An antibody Fv against an actinomycete AIG2-like protein

The binder covered two helical stretches and the neighbouring loops of a gamma-glutamylcyclotransferase AIG2-like domain-containing protein from Actinomycetes, a surface mixing charged and nonpolar side chains. Every interface described here was built by a model, and every effect on binding was computed from it rather than measured.

Target: MPLLFSYGTLQDPAVQRANFGRELDGRRDRLPGYAAELLEVADPDVPPSHHPVVRHTGDDADGVDGTVFDVTEDELAVADRYEIDDHHRILVSLGSGVRAWVYVAA

Starting Fv: VH: QVQLQESGPGLVKPSETLSLTCTVSGGSDIGDNGYWTWIRQSPGKGLEWIGHILPDGITFYNPSLKSRLTISIDTSKTQFSLKLSSVTAADTAIYYCVRLRFIDMTDIWGQGTMVTVSS VL: DIQMTQSPSSLSASVGDRVTITCQASQDISYIVNWYQQKPGKAPKLLIYDAKTLQTGVPSRFSGSGSGTDFTFTISSLQPEDIATYFCQHLRIKRSAFGGGTKVEIK

Predicted complex (target, then binder):
């Protein structure tokens, strides 16, 4: 089964239920070599929030905490639709040594 | 089997508010998973996504309409609604309500209702 | 905003012909494209999602391909019941855009 690393709203069980029809099984992990930044979303129809994005730093001391999930290929397709158009997924090595998909800016 | 039915006035005057309701029947709870969606089709054959609402009330709107647009959900009545303010002739269209489930890409469409904006 | 440019706007073909319709996205949208069939007086019906995946119950003569910005919808052997207007769509949860449609007629 593919692995998906999330550092954002896909970690929320309510979001998982709305998108996947189930809560995902997850475990804590870390994305090395990246740093988290928050972008403010100014949409009056969505509660104000900061959306985490990740920036590649190349510094092994940097890392982003998150959750890795076991997902299906169909669930990856839903995650692709959930993310914004200027993001895409790449396959990376996590702090635990597993390889997982993560969404980054194009 | 789940069915969606649009209802509301078929004629709306310019500058007024277009208001439609989608009634969901056939056993599925509107509070279940999925996205509750409005799509319209103009007489010139343009399909246009209007927006979605989730069961918990979170909305996603087409940016071109968002300043005039409200989508609401009432899970106790198994209904969701569309309000579009300050309408013009450009808002004349067939309006569809749709349930989208992205995990298996199943969609259920209402029959559509014609709304004409005219004085 | 993402725009979907669909062509041709109409076509005529004979029963049994191969029919090809294209959509071009204004930016890279990966594989996130749906194709719909709409018959007069009816709501659109989803035929293909994620560029190439057939919806349950859709005949195998329908197919889709492409990624990035260029997408193709094909009917391998046109049947009389395939007379309809066909639409492409980029569908994300936060945004959606439809192509302008292609009316398919029998000669």
């Amino acid at each position: 089964m593919p692995l998906l690393f999330s550092y954002g709203t896909l970690q929320d069980p309510a979001v998982q239920r709305a998108n996947f029809g189930r809560e995902l099984d997850g475990r804590r992990d870390r994305l090395p070599g990246y740093a988290a930044e928050l972008l403010e979303v100014a949409d009056p129809d969505v509660p104000p929030s900061h959306h985490p994005v990740v920036r590649h730093t190349g510094d092994d001391a940097d890392g982003v905490d998150g959750t890795v999930f076991d997902v299906t290929e169909d669930e990856l397709a839903v995650a692709d639709r959930y993310e914004i158009d200027d993001h895409h997924r790449i396959l990376v090595s996590l702090g635990s040594g597993v390889r997982a998909w993560v969404y980054v800016a194009a | 089997q789940v069915q969606l039915q649009e209802s509301g006035p078929g004629l709306v005057k310019p500058s007024e508010t277009l208001s439609l309701t989608c009634t969901v029947s056939g056993g599925s709870d509107i509070g279940d998973n999925g996205y509750w969606t409005w799509i319209r089709q103009s007489p010139g054959k343009g399909l246009e996504w209007i927006g979605h609402i989730l069961p918990d009330g979170i909305t996603f709107y087409n940016p071109s309409l968002k300043s005039r647009l409200t989508i609401s959900i009432d899970t106790s009545k198994t209904q969701f609604s569309l309000k579009l303010s300050s309408v013009t002739a450009a808002d004349t269209a067939i309006y569809y309500c749709v349930r989208l489930r992205f995990i298996d890409m199943t969609d259920i469409w209402g029959q559509g209702t014609m709304v004409t904006v005219s004085s | 905003d993402i725009q979907m440019t669909q062509s041709p706007s109409s076509l005529s073909a004979s029963v049994g012909d191969r029919v090809t319709i294209t959509c071009q996205a204004s930016q890279d949208i990966s594989y996130i494209v749906n194709w719909y069939q709409q018959k007069p007086g009816k709501a659109p019906k989803l035929l293909i999602y994620d560029a190439k995946t057939l919806q349950t119950g859709v005949p195998s003569r329908f197919s889709g391909s492409g990624s990035g910005t260029d997408f193709t919808f094909t009917i391998s052997s046109l049947q009389p019941e395939d007379i309809a207007t066909y639409f492409c769509q980029h569908l994300r949860i936060k945004r959606s855009a439809f192509g302008g449609g292609t009316k398919v007629e029998i000669k």

Residues are numbered sequentially along each chain, not by an antibody scheme. Each variant was made from the baseline, the best design up to that point, and compared with it.

1. Heavy-chain Y35S came with light-chain D28L and N34R. Y35 had hydrogen-bonded to target N19 and N34 to target R81, while D28 had no steady partner. The variant underperformed in silico. S35 and R34 held no lasting contacts, and L28 only grazed target D85. Serine was probably too short to reach, and arginine likely repelled R81.

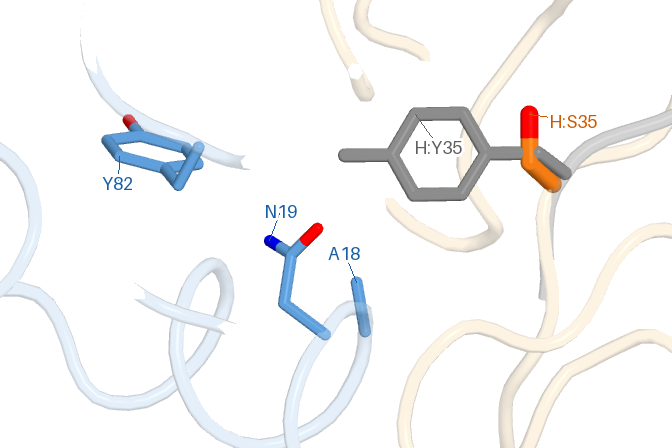
Heavy-chain Y35S near target A18, N19 and Y82, with the old side chain gray, the new one orange and target residues blue. Throughout, dashed lines are the polar contacts of just the one model drawn; only those that persist from model to model count as bonds in the text.

2. Light-chain R92E and K94R changed CDR-L3. R92 had formed a salt bridge with target D85 and hydrogen bonds to the backbone of D80 and E83; K94 had brushed target H51, Y82 and I84. The pair was predicted to be damaging. No reliable pose emerged, plausibly because glutamate faced an acidic patch that arginine had complemented.

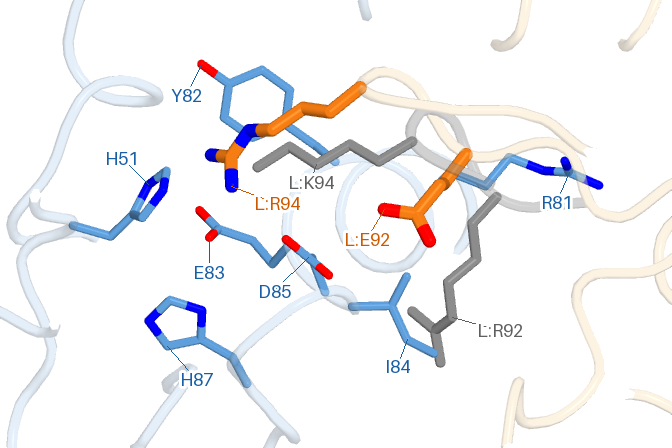
Light-chain R92E and K94R beside target R81 through D85.

3. Light-chain I93D was paired with K94Y. I93 had rested against target R81 and Y82, with a backbone hydrogen bond to R81, whereas K94 made only glancing contacts. This variant underperformed badly in silico and could not be placed with confidence. Burying a carboxylate in a nonpolar contact may have been costly, although the tyrosine could also have contributed.

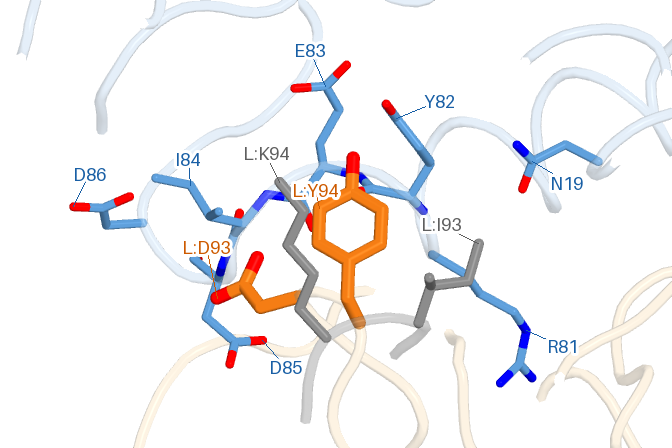
Light-chain I93D and K94Y, overlaid on the earlier design's pose, near target R81, Y82 and I84.

4. Heavy-chain F102M replaced a ring lying against target V78 and R81, and light-chain N34D replaced an amide hydrogen-bonded to R81. The swaps were predicted to be advantageous and entered the baseline. M102 kept the V78 contact, while D34 joined light-chain D50 in forming salt bridges to R81. Better charge pairing was a likely reason, though neither swap was tested alone.

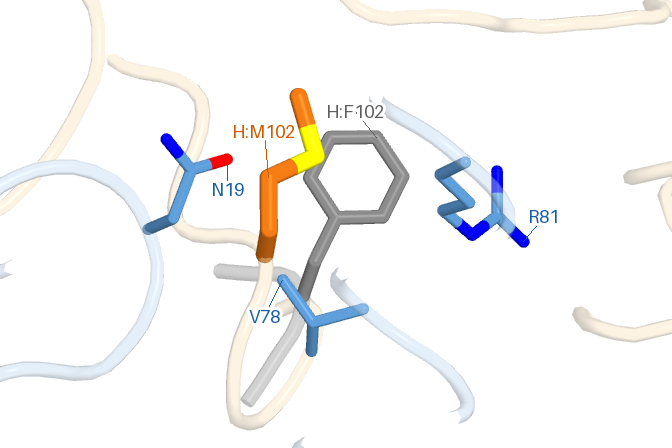
Heavy-chain F102M with target N19, V78 and R81.

5. Heavy-chain L54I and I103K were combined with light-chain I32G. On the target, L54 had touched V15 and A18; I103 had touched F20, D74 and E75; and I32 had touched D80, R81 and I84. The prediction was severely damaging, with no dependable pose. Glycine removed a packing side chain and lysine brought charge toward F20, either of which might explain it.

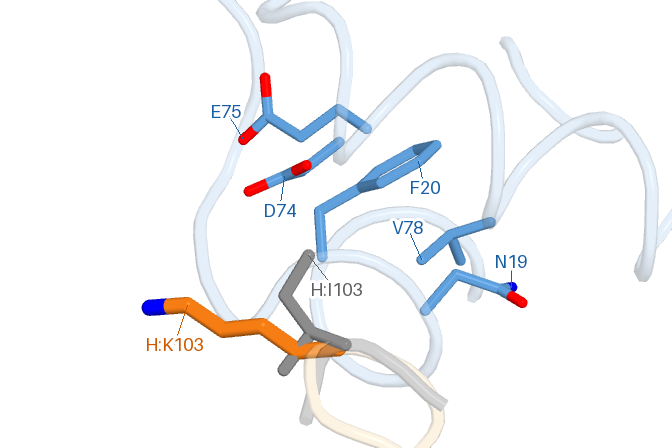
Heavy-chain I103K among target F20, D74, E75 and V78.

6. Heavy-chain D56F altered a residue that contacted target A14 and sat near the like-charged D12, while light-chain I32V shortened the side chain lying over target D80, R81 and I84. In silico, the variant fell far below the baseline. Its placement was too uncertain to interpret, and the earlier contacts offered no clear explanation for so large a loss.

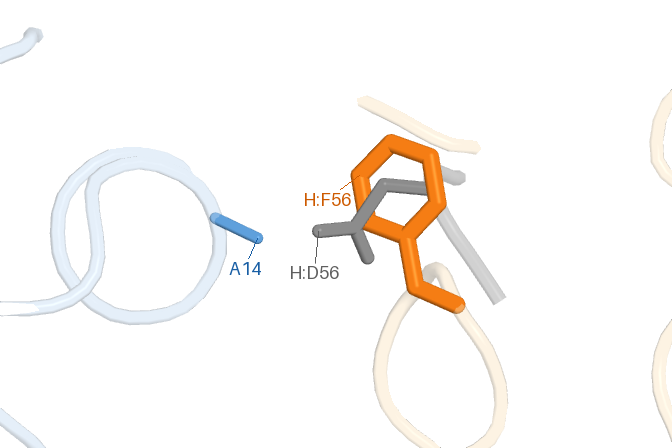
Heavy-chain D56F next to target A14.

7. Heavy-chain N33H was tried with light-chain D50W. N33 had skimmed target R17 and A18, and D50 had been salt-bridged to target R81. Both together were predicted to be tolerated, leaving the baseline unchanged. H33 reached target G21, and W50 settled against D74 and A77. The new packing may have offset the lost ion pair, with light-chain D34 still available to R81.

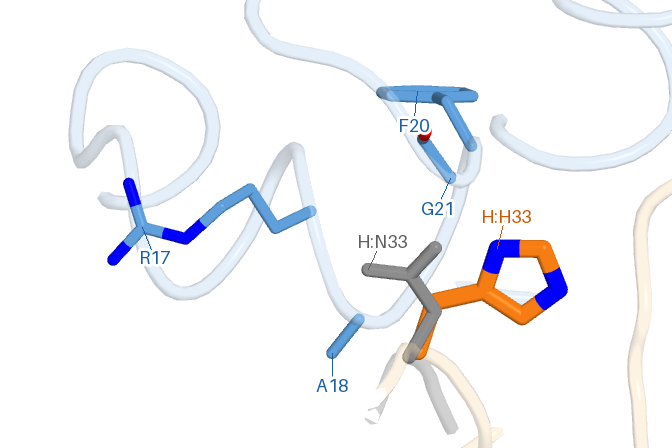
Heavy-chain N33H by target R17, A18, F20 and G21.

8. Heavy-chain I103V trimmed the residue contacting target F20, D74 and E75, and light-chain R92I replaced the partner of target D85. The result was predicted to be damaging. V103 retained its neighbours and added V78, while I92 lay against target R81, I84 and D85 without a salt bridge. Nonpolar contact apparently could not stand in for the charge, although valine may have shared the blame.

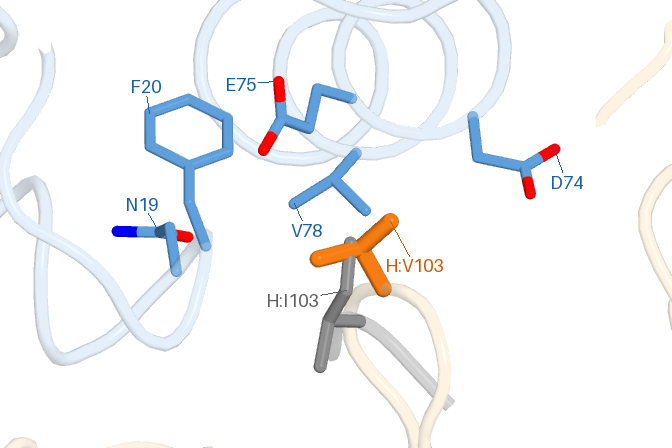
Heavy-chain I103V with target F20, D74, E75 and V78.

9. Heavy-chain I103V appeared again, now with heavy-chain Y35W. I103 had contacted target F20, D74 and E75, and Y35 had lain against target A18 and N19, hydrogen-bonding to the latter. The variant underperformed by a wide margin in silico. W35 kept that bond but packed against target R81 and Y82 instead, and V103 held only F20. The larger ring may have disturbed the fit of the neighbouring loop.

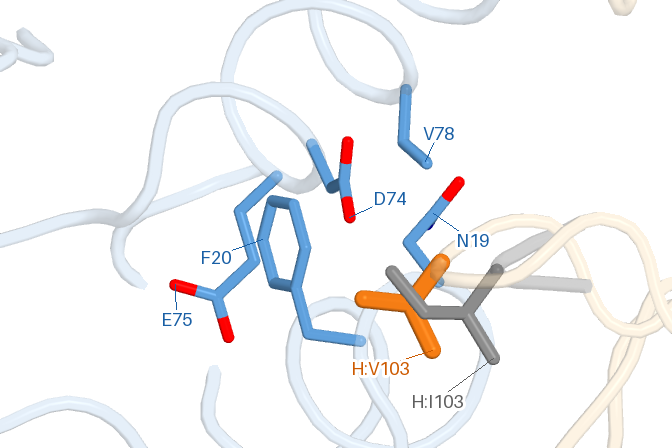
Heavy-chain I103V facing target N19, F20, D74, E75 and V78.

10. Light-chain S30F, I32Y and D34E enlarged three CDR-L1 residues. S30 had grazed target I84, I32 had covered D80, R81 and I84, and D34 had paired with R81. Together they were predicted to be strongly damaging. F30 found no stable partner, Y32 bonded to the target A77 backbone, and E34 kept the salt bridge. However, light-chain Y31 and I93 lost their hydrogen bonds to target D80 and R81, suggesting that the added bulk displaced established contacts.

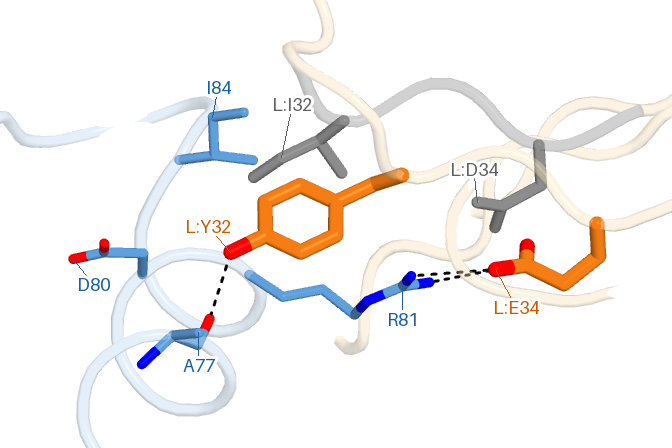
Light-chain I32Y and D34E around target A77, D80, R81 and I84.

11. Heavy-chain N33D accompanied light-chain I93V. N33 had lightly touched target R17 and A18; I93 had contacted target Y82 and bonded to the R81 backbone. This variant outperformed the baseline in silico and replaced it. V93 preserved both interactions, D33 met target G21, and heavy-chain M102 gained contact with R81. These modest changes did not clearly account for the improvement.

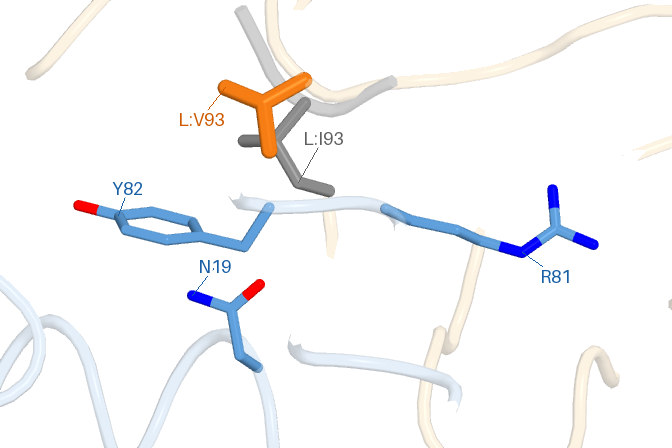
Light-chain I93V with target N19, R81 and Y82.

12. Heavy-chain Y35S was joined by light-chain Y31A and V93E. The tyrosines had hydrogen-bonded to target N19 and D80, respectively, and V93 had sat against target Y82 while bonding to the R81 backbone. Predicted damage was severe, and the model settled on no trustworthy pose. Removing two rings while charging a nonpolar contact probably took away too much at once.

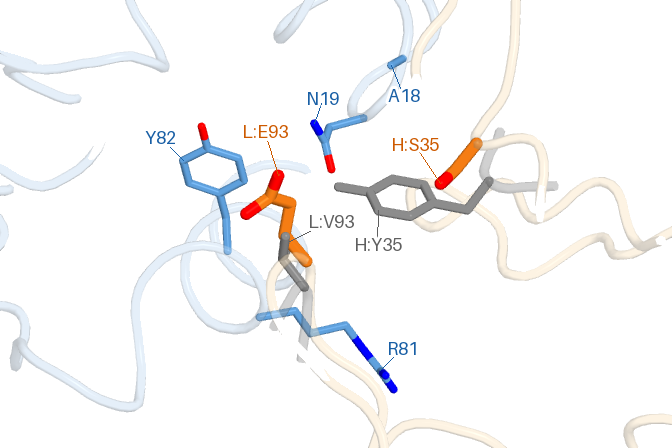
Light-chain V93E and heavy-chain Y35S near target A18, N19, R81 and Y82.

13. Light-chain L91F and V93I changed two residues whose backbones bonded to target R81, with V93 also touching Y82. The swaps were predicted to be tolerated, with no gain, so the baseline stayed. Both bonds and the Y82 contact survived. Main-chain bonding presumably allowed some freedom among nonpolar side chains here.

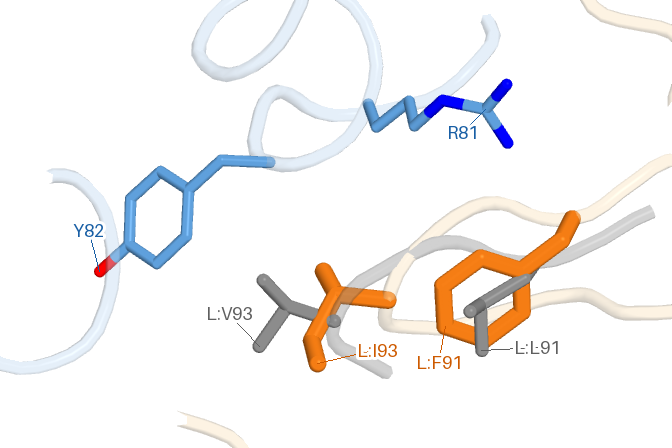
Light-chain L91F and V93I beside target R81 and Y82.

14. Heavy-chain I103F enlarged the residue touching target F20, D74, E75 and V78, and light-chain Y31F removed a hydroxyl from the residue hydrogen-bonded to target D80. The variant greatly underperformed in silico. F31 lost steady contact, F103 moved to target A18 through G21, and heavy-chain G34 lost its backbone bond to A18. Both the missing hydroxyl and the relocated ring were plausible causes.

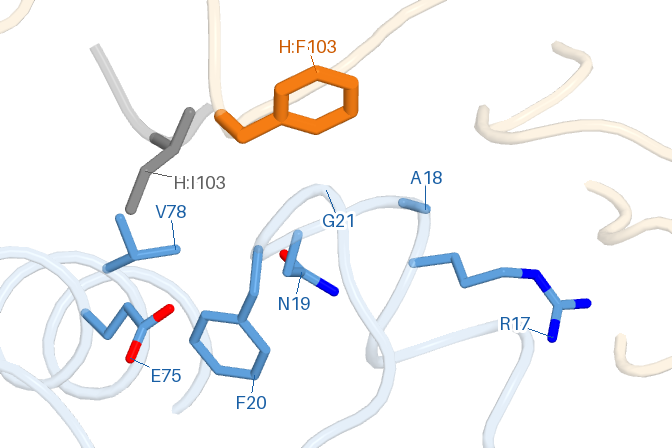
Heavy-chain I103F with target A18 through G21, E75 and V78.

15. Heavy-chain D33G and M102D replaced residues lying against target G21 and against target V78 and R81, respectively. The combination was predicted to be damaging. G33 merely brushed target R17. D102 kept V78 and formed a salt bridge with R81, but the pose shifted: heavy-chain M105 lost R81, and light-chain Y31 and I32 stopped packing against D80. Another ion pair apparently did not repay the lost packing.

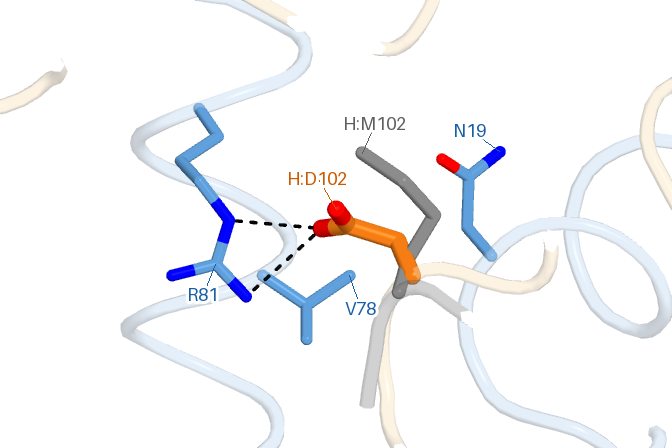
Heavy-chain M102D near target N19, V78 and R81.

16. Heavy-chain L54S and D56E changed CDR-H2, where L54 had contacted target A18 and D56 had just reached target A14. The pair was predicted to be advantageous and became the baseline. S54 only skimmed A18, but E56 lay against A14 and formed a salt bridge with target R17. Glutamate's extra methylene probably supplied the reach, perhaps helped by a smaller neighbour.

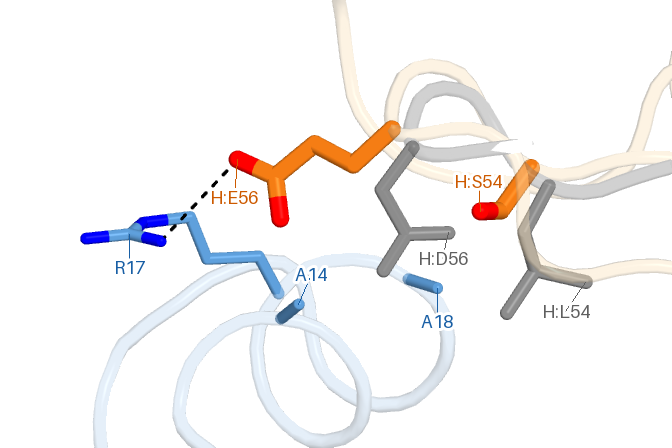
Heavy-chain L54S and D56E by target A14, R17 and A18.

17. Heavy-chain G57E altered a position with no steady target contact, and heavy-chain M105L one resting on target R81. The variant roughly matched the baseline in silico and was not carried forward. E57 remained unpartnered and L105 kept R81, suggesting that leucine could supply similar nonpolar contact. Light-chain R95 lost a salt bridge to target D45 without evident net cost.

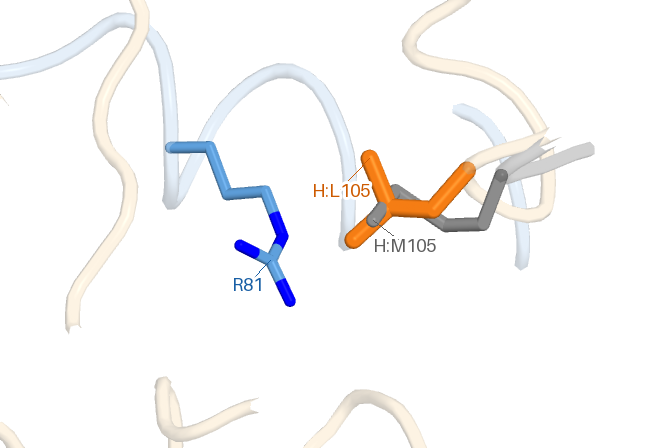
Heavy-chain M105L against target R81.

18. Heavy-chain D32K, W36Y and F60N were introduced together. D32 and W36 had no lasting target contacts, and F60 had grazed target Y82. The variant outperformed the baseline in silico, and all three swaps were kept. K32 lay against target R17 despite their like charges, while Y36 and N60 had no steady partners. The contacts did not explain the gain, which may have involved loop shape.

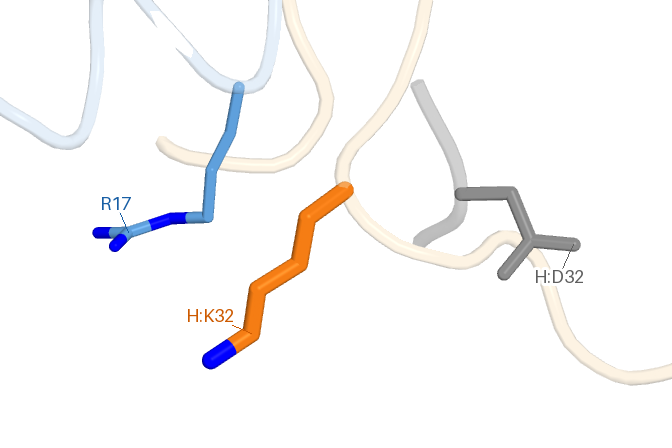
Heavy-chain D32K beside target R17.

Variant 18 was the best overall, with a confidently modelled interface, and it far outperformed the starting design in silico. It carried heavy-chain D32K, N33D, W36Y, L54S, D56E, F60N and F102M, with light-chain N34D and I93V.

Final Fv: VH: QVQLQESGPGLVKPSETLSLTCTVSGGSDIGKDGYYTWIRQSPGKGLEWIGHISPEGITNYNPSLKSRLTISIDTSKTQFSLKLSSVTAADTAIYYCVRLRMIDMTDIWGQGTMVTVSS VL: DIQMTQSPSSLSASVGDRVTITCQASQDISYIVDWYQQKPGKAPKLLIYDAKTLQTGVPSRFSGSGSGTDFTFTISSLQPEDIATYFCQHLRVKRSAFGGGTKVEIK

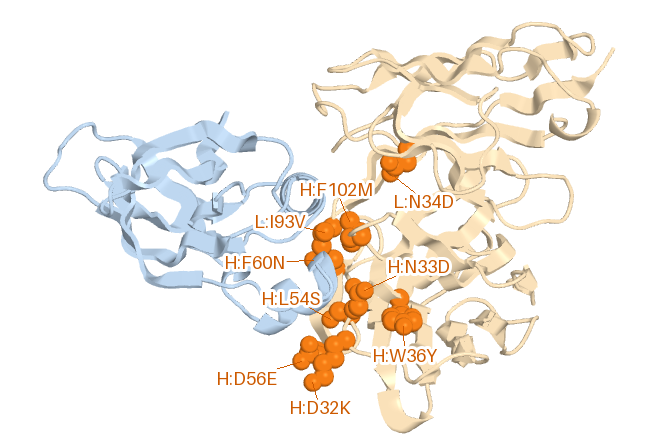
The final complex, with the target pale blue, the binder pale orange and side chains differing from the start as orange spheres.

The predictions favored a binder organized around target R81: acids at light-chain 34 and 50, backbone hydrogen bonds from light-chain 91 and 93, and nonpolar packing from heavy-chain 102 and 105. Light-chain 50 also accepted tryptophan. Along the target's acidic edge, they favored light-chain R92 for D85, Y31 for D80 and I32 over D80 and R81, with valine or isoleucine at light-chain 93 against Y82. On the other helix, they favored heavy-chain Y35 for target N19 and E56 for R17, while heavy-chain 103 fared best as isoleucine near target D74 and E75.

Because swaps always came in groups, the cautions remain inferences. The predictions argued against losing the charge at light-chain 92, placing acids at light-chain 93 or heavy-chain 102, putting arginine at light-chain 34, replacing either contacting tyrosine, and resizing light-chain 32 or heavy-chain 103. New salt bridges were favored when the surrounding packing largely survived.